# Mutating a helical minibinder against a transposase

The target is a transposase, or possibly a single domain of one. Its site is mostly helical: a hydrophobic patch around L17, I20, M51 and F55, bordered by R21 and E22, and a long stretch from N66 to L95 where leucines and isoleucines alternate with charged residues.

Target sequence: MAKRKTHTPEFKAKVALEAIREEMTLAELSKKYGVHPNQISTWKRAAIENMATAFTRRGADPGKGNEAEIEKLHSKIGQLVMERDFLANASVQLLGTRGKKW

The binder has 91 residues and meets the site with two helices.

Starting binder: SIPELERQIRLAKTLIVMEKQTLAKVEASLRTAKRLKANAEAMGGREGERQVAITIVSQYQLRQLKRQRSAMKKAVEDKLAQLQAELAAAQ

Modelled complex:
């Protein structure tokens, strides 16, 4: 039986989400789906980047309570990223160039 | 100089406290993300599946922050130990 030779957007999203869960390594996913790890890594990165764009709300939906909390979570993640950047910069005074890699 | 070592030790201690606080916020947010994912799974349907995917990405982002902050905290802790040893040797 021929292996998967073309990849639908749905299949790419499925594999990308599995990679994002980090329950299996890229090598394990590569074996499972017959897809080169570099392709899976590309799909993973694209899914993460596109999820940020897809978080734009459309208004009312069936899960509006949970959705509102998800929006607050993303705002908090943004705040934590800014804290990371601030602390990385503050650590340069102590760790020098090494601190910039964090 | 001894005054400079003392300043750097105070900075290191402050950074460690701030990293601990950030890690606590990341852990709380991870618990929230897991709860929101479970709610989305119970909801089901296309909207539930969408929210599951979103919260999977949220958890990934928080895990990366946790890894980064833990590594930074360790680096500052190691530097603090070095500075304390240097101060003791200078006294």
């Amino acid at each position: 039986m021929a292996k998967r030779k073309t990849h639908t957007p749905e299949f790419k999203a499925k594999v990308a989400l599995e990679a994002i869960r980090e329950e299996m390594t890229l090598a394990e996913l590569s074996k499972k789906y017959g897809v080169h790890p570099n392709q899976i890594s590309t799909w993973k990165r694209a899914a993460i980047e596109n999820m940020a764009t897809a978080f734009t709300r459309r208004g009312a939906d069936p899960g509006k309570g949970n959705e509102a909390e998800i929006e607050k979570l993303h705002s908090k993640i943004g705040q934590l990223v800014m804290e990371r950047d601030f602390l990385a910069n503050a650590s340069v005074q102590l760790l020098g160039t090494r601190g910039k890699k964090w | 100089s001894i005054p400079e070592l003392e300043r750097q030790i105070r900075l290191a201690k402050t950074l460690i406290v701030m990293e601990k606080q950030t890690l606590a916020k990341v852990e709380a947010s991870l618990r929230t993300a897991k709860r929101l994912k479970a709610n989305a799974e119970a909801m089901g349907g296309r909207e539930g599946e969408r929210q599951v995917a979103i919260t999977i990405v949220s958890q990934y982002q928080l895990r990366q922050l946790k890894r980064q902050r833990s590594a930074m905290k360790k680096a500052v802790e190691d530097k603090l130990a070095q500075l304390q040893a240097e101060l003791a040797a200078a006294q």

All structures and binding outcomes here are computed predictions, and none comes from an assay. Each variant is built on and compared with the parent sequence, the best design so far. Mutations are always in the binder, and they carry forward only when the variant becomes the new parent.

1. L11Y/A53L enlarges two residues: L11 in the first helix, against target L94, and A53 in the second, against target L17. The pair is predicted to leave binding unchanged. Y11 adds target Q93 and a hydrogen bond to the A90 backbone, while L53 reaches target M51. Both spots seem to have spare room, but filling it brings no evident benefit.

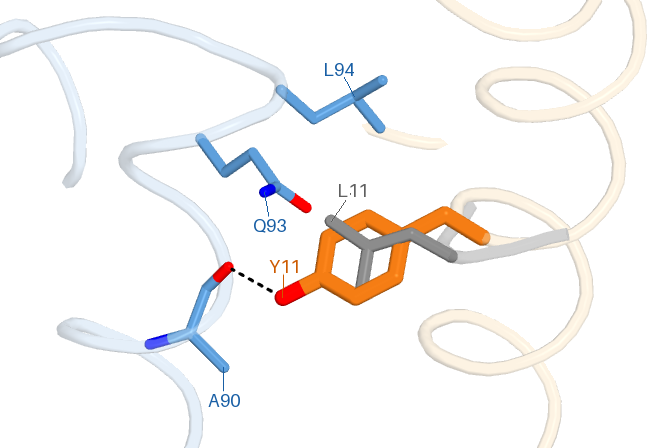
L11Y beside target A90, Q93 and L94, with the old side chain gray, the new one orange and target residues blue. These views use one predicted model apiece and draw its polar contacts as dashes; some don't hold up in repeat predictions, and the text doesn't count them.

2. R35F/R63K replaces two arginines. R35 forms a salt bridge with target E69; R63 forms one with target E22 and hydrogen-bonds to the I20 and R21 backbone. For this binder, the change is modelled as binding-neutral. Neither new residue holds a steady contact. New hydrogen bonds from binder Q51 to the target backbone may compensate, or these salt bridges may simply be worth little.

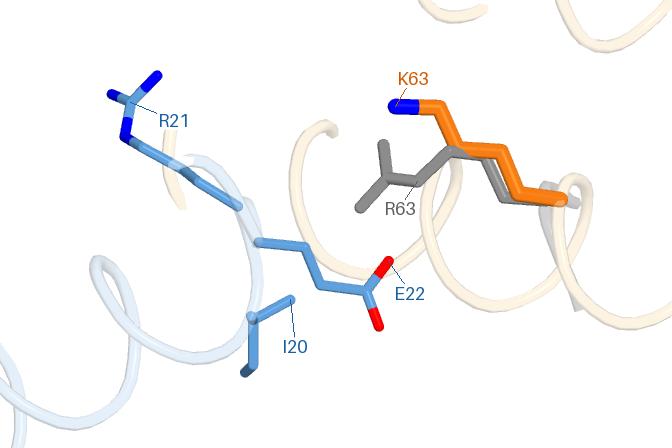
R63K with target I20, R21 and E22.

3. R35L/Q61F removes the same bridge to target E69 and replaces Q61, which only grazes target H74 and I77. With these mutations, binding is expected to stay about the same. L35 finds no lasting partner, while F61 settles against target I48, A52 and F55. An aromatic ring suits that hydrophobic patch, yet the pair gains nothing overall.

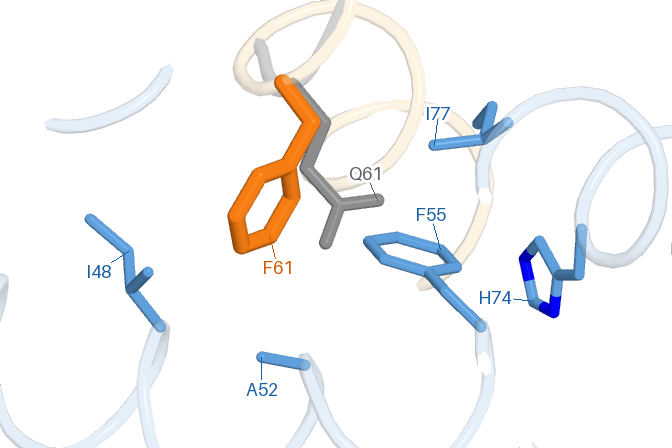
Q61F among target I48, A52, F55, H74 and I77.

4. N39Y/A75W brings in two aromatics, where N39 hydrogen-bonds to target N66 and A75 brushes target L95 and R98. The predicted call is no effect on binding. Y39 still touches N66 without the hydrogen bond, and W75 lies on target S91 and L95. The added surface may be offset by lost contacts, including binder L36's hydrogen bond to the target.

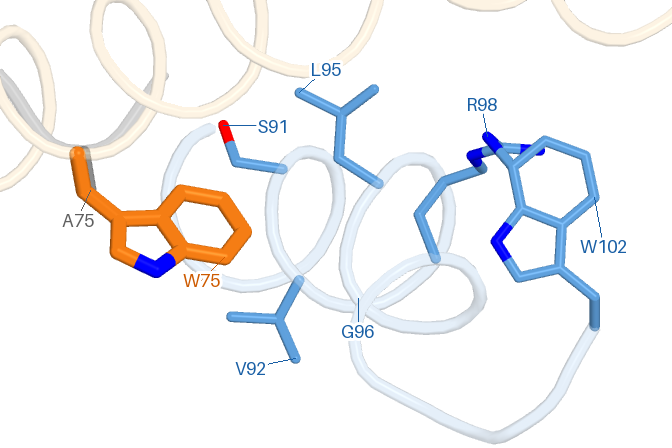
A75W near target S91, L95, R98 and W102.

5. Q8R/R69N alters one residue on each helix: Q8 rests on target L94, and R69 on target R84. Judged against the parent sequence, this variant's predicted hold is firmer, and it becomes the new parent. R8 adds a hydrogen bond to the L94 backbone, N69 stays against R84, and binder M72 gains target L87 and A88. Removing a positive charge beside R84 plausibly eases repulsion, though neither mutation is tested alone.

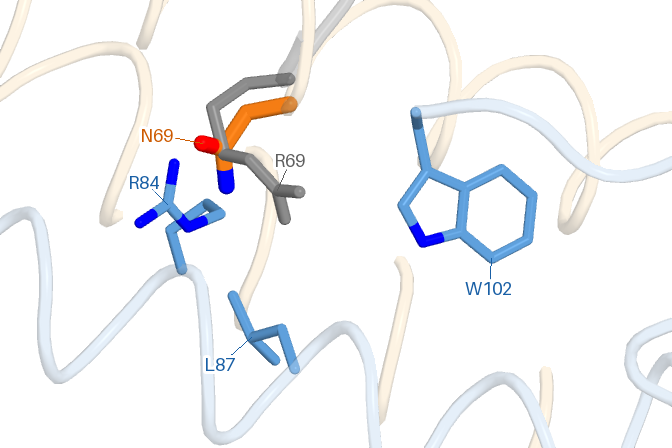
R69N with target R84, L87 and W102.

6. M18R/E19F changes neighbors in the first helix, M18 on target F86 and L87, and E19 on L87. The pair leaves computed binding where it was. Both new residues touch L87, but position 18 loses F86. A better hydrophobic match at 19 may cancel a poorer one at 18.

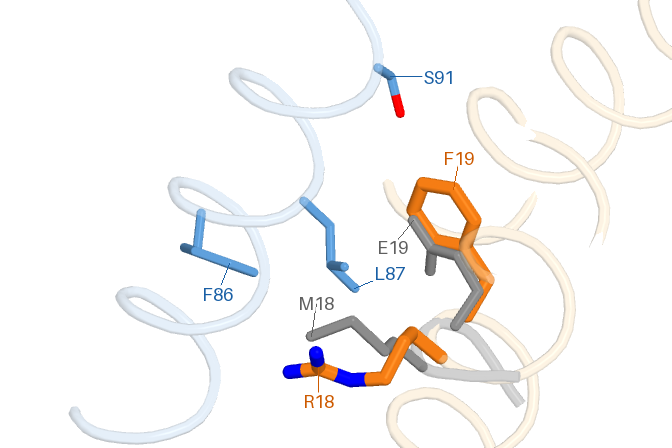
M18R/E19F facing target F86, L87 and S91.

7. E47G/K79Q removes two charges. E47 sits near the like charge of target E67, and K79 lies along target L94 and L95. The modelled result is binding-neutral. G47 makes no steady contact, while Q79 keeps both leucines. The repulsion is probably mild, although glycine's cost to a helix could mask some relief.

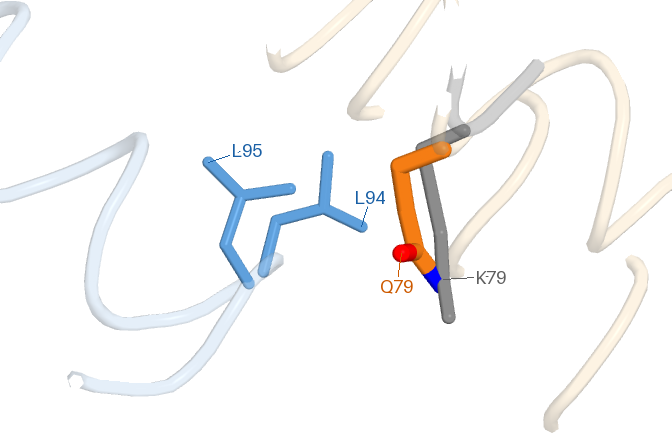
K79Q against target L94 and L95.

8. Q51Y/V76W enlarges Q51, which touches target I70, and V76, which skims target S91, L94 and L95. If both are introduced, predicted binding stays about level. Y51 hydrogen-bonds to target E67, and W76 covers target L87, S91, L94 and L95, with a hydrogen bond to S91. Binder L36 and N39 lose their hydrogen bonds to target N66, so the rings may just trade one set of interactions for another.

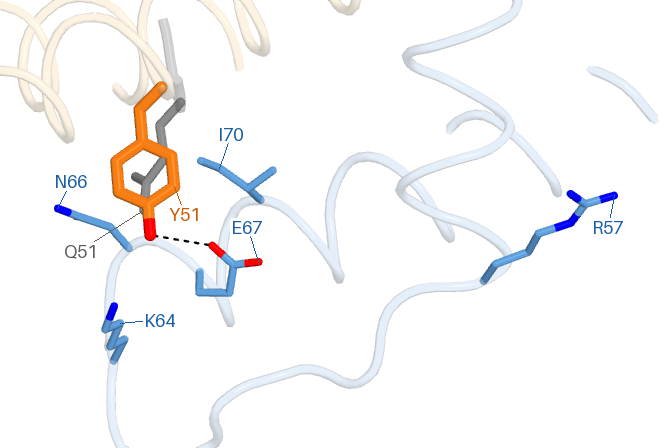
Q51Y near target K64, N66, E67 and I70.

9. R8K/E47V replaces the arginine bonded to the target L94 backbone and the glutamate near target E67. The computed verdict is no change in binding. K8 still touches L94 but drops the hydrogen bond, and V47 has no steady partner. That bond therefore looks dispensable, and removing the charge at 47 again shows no benefit.

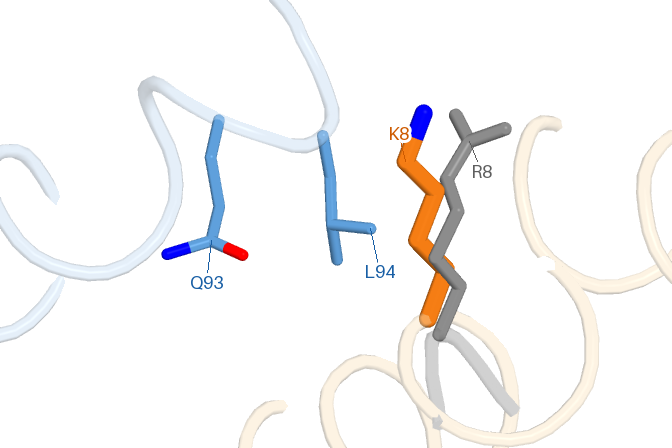
R8K beside target Q93 and L94.

10. A12L/K79E changes A12, barely in reach of target L94, and reverses the charge of K79, on target L94 and L95. The predicted grip is neither firmer nor looser. L12 now meets L94, while E79 keeps L95 and forms a salt bridge with target R98. Position 79 accepts positive, neutral and negative side chains, suggesting its charge matters little.

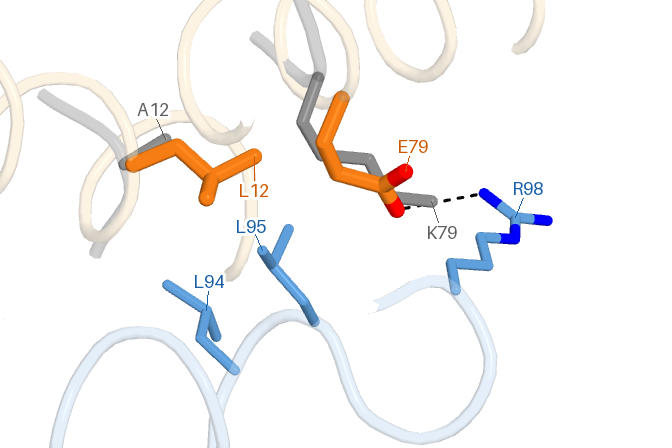
A12L/K79E with target L94, L95 and R98.

11. Y60P/N69K replaces Y60, which nestles among target I20, E22, K44 and I48, and N69, beside target R84. The pair is predicted to weaken binding. P60 makes no steady contact, binder A53 and I56 lose target L17, and I56 also loses I20. Proline removes a well-packed ring and likely distorts the second helix. K69 also returns a positive charge to R84's side, so both mutations may contribute.

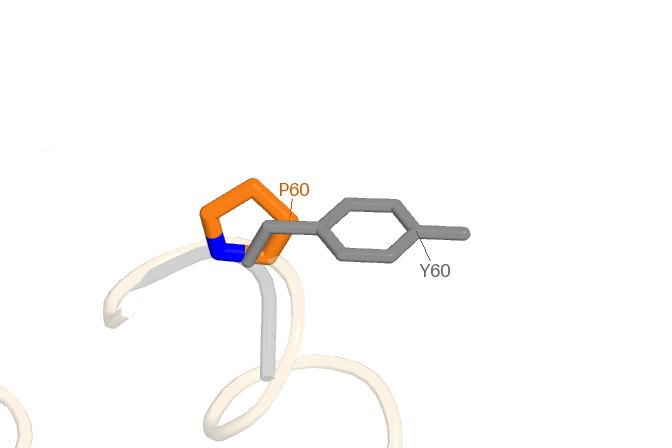
Y60P, with the old binder overlaid on the new pose and no target residue close enough to draw.

12. S29T/Q68I changes S29, in faint contact with target L73, K76 and L80, and Q68, which hydrogen-bonds to target R84. In the model, this combination is binding-neutral. T29 rests on K76, and I68 on target R84 and W102. Nonpolar contact may make up for the missing hydrogen bond.

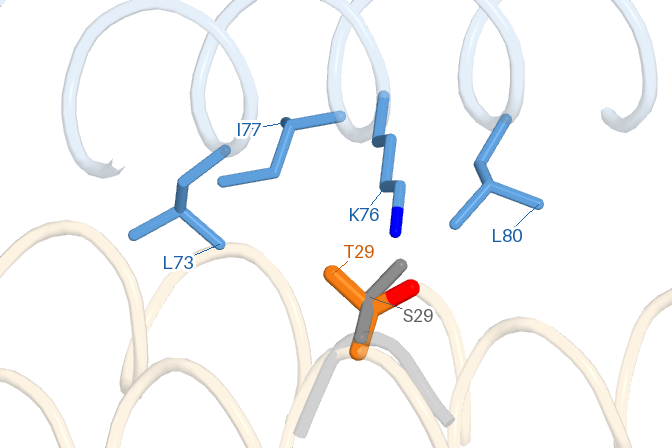
S29T facing target L73, K76, I77 and L80.

13. M18W/T55F puts rings in place of M18, on target F86 and L87, and T55, on target I70. Binding is expected to stay much the same. W18 keeps both partners, and the binder's new F55 adds target L73. Binder L36 meanwhile loses I70 and L73, so the phenylalanine may merely take over surface that was already covered.

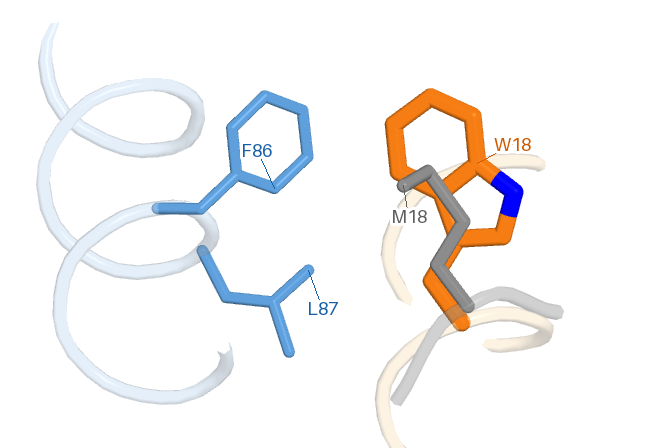
M18W against target F86 and L87.

14. L15I/R35H alters L15, which lies on target A90 and S91, and R35, the partner of target E69. The prediction is no effect on binding. I15 keeps A90 and trades S91 for target L94, a modest shift for a similar side chain. H35 has no steady contact, further evidence that the bridge to E69 is optional.

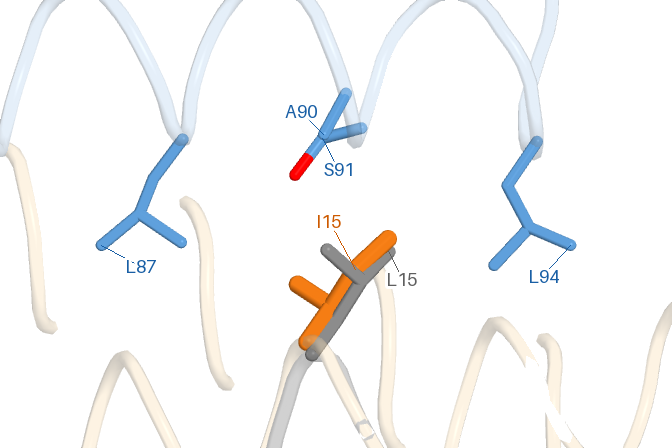
L15I near target L87, A90, S91 and L94.

15. I54Y/R67N replaces I54, loosely touching target M51, F55, I70 and H74, and R67, which forms a salt bridge with target E22. Against the parent sequence, the modelled hold is no tighter or looser. Y54 leans on target M51, A54 and F55, while N67 loses the bridge. Better packing may balance that loss, and binder R63 remains available to pair with E22.

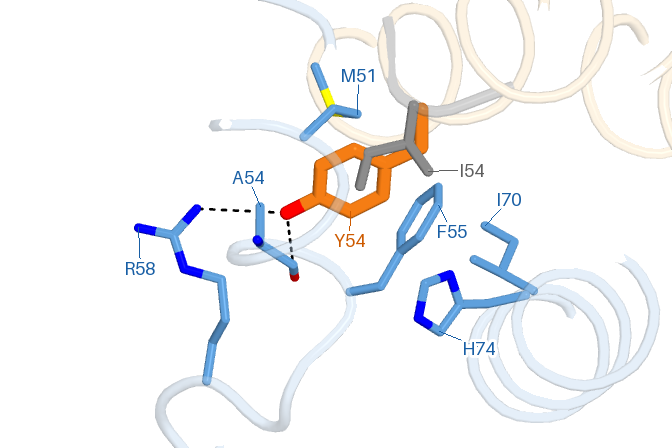
I54Y among target M51, A54, F55, I70 and H74.

16. M43E/S58Q changes M43, which touches target G65, and S58, which hydrogen-bonds to target H74. Predicted binding is unchanged. E43 makes no lasting contact, while the longer Q58 reaches target F55, L73 and I77 and hydrogen-bonds to the I70 backbone. With one polar contact swapped for another, the exchange seems roughly even.

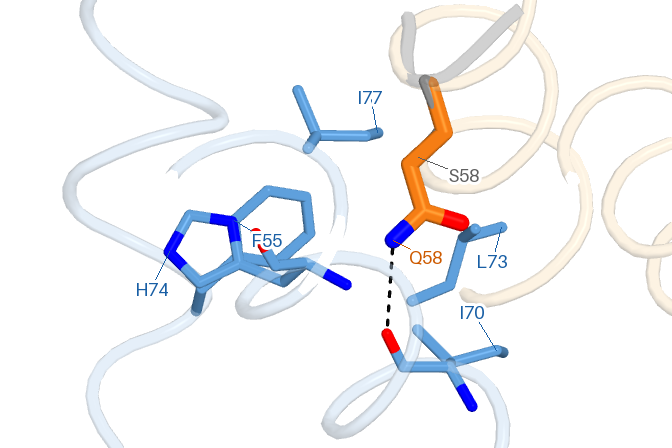
S58Q with target F55, I70, L73, H74 and I77.

17. A53V/V57I slightly enlarges A53, on target L17, and V57, on target I20 and M51. The pair is computed to be binding-neutral. Both residues keep exactly the same partners, so this patch appears to tolerate a little more hydrophobic bulk without rewarding it.

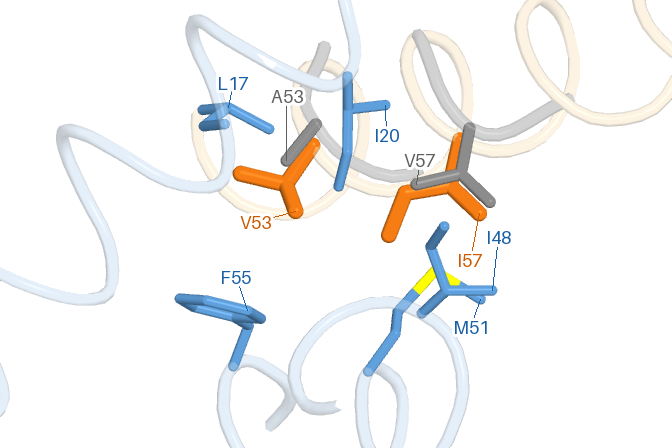
A53V/V57I facing target L17, I20, I48, M51 and F55.

18. L36N/K37E changes adjacent residues in the first helix. L36 touches target N66, E69, I70 and L73 and makes a backbone hydrogen bond with N66; K37 has no steady contact. With these mutations, binding is predicted to improve, giving a new parent. E37 forms a salt bridge with target R21, while N36 only grazes leucine's former partners, and binder R35, N39 and S58 lose their polar links to the target. K37 sits near R21 in several earlier variants, so turning repulsion into attraction is a plausible cause, though neither mutation is isolated.

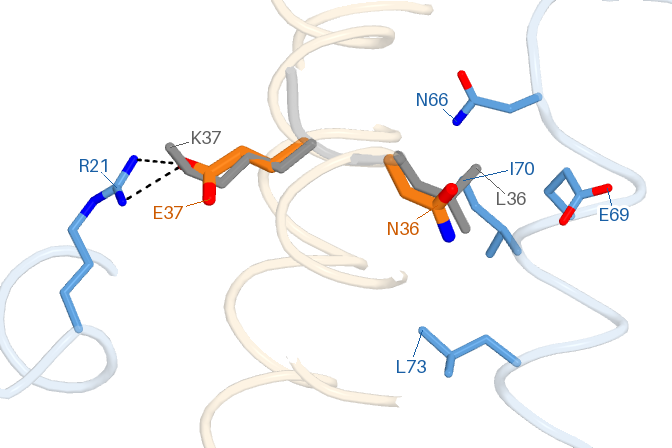
L36N/K37E with target R21, N66, E69, I70 and L73.

The best design overall carries Q8R/L36N/K37E/R69N. It is predicted to bind far better than the starting binder, with a confidently modelled interface.

Final binder: SIPELERRIRLAKTLIVMEKQTLAKVEASLRTAKRNEANAEAMGGREGERQVAITIVSQYQLRQLKRQNSAMKKAVEDKLAQLQAELAAAQ

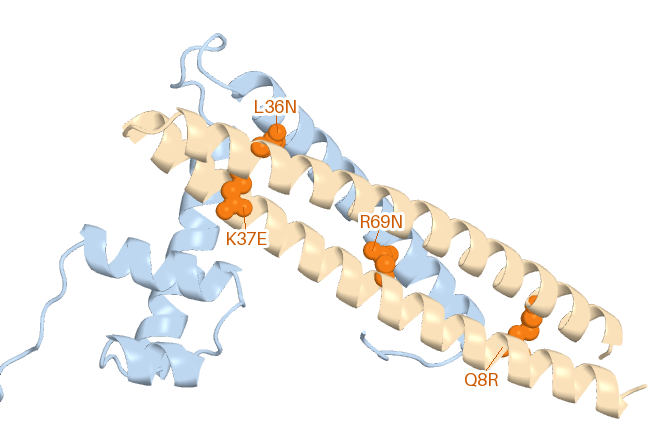
The final complex, with the target pale blue, the binder pale orange and the side chains that differ from the start as orange spheres.

The predictions favor an unbroken second helix that presents hydrophobic side chains at binder positions 53, 54, 56 and 57, with tyrosine at 60, to the target patch of L17, I20, I48, M51 and F55. Along the long target stretch, binder V26, L62 and L65 cover I77, L80 and V81, while L11, L15, M18, M72 and V76 cover F86 through L94. Binder T22 and K25 supply polar partners for target E83, as R63 and R67 do for E22, though either arginine can be replaced at no evident cost.

The models also appear to favor matching the target's arginines, with an acidic residue at binder 37 facing R21 and a neutral, polar one at 69 beside R84. Both are inferences from paired mutations. Larger side chains often add contacts without improving predicted binding, and the charges at binder 35, 47 and 79 seem to matter little. What the predictions argue against is proline in place of Y60 and, more tentatively, positive charge next to target R21 or R84.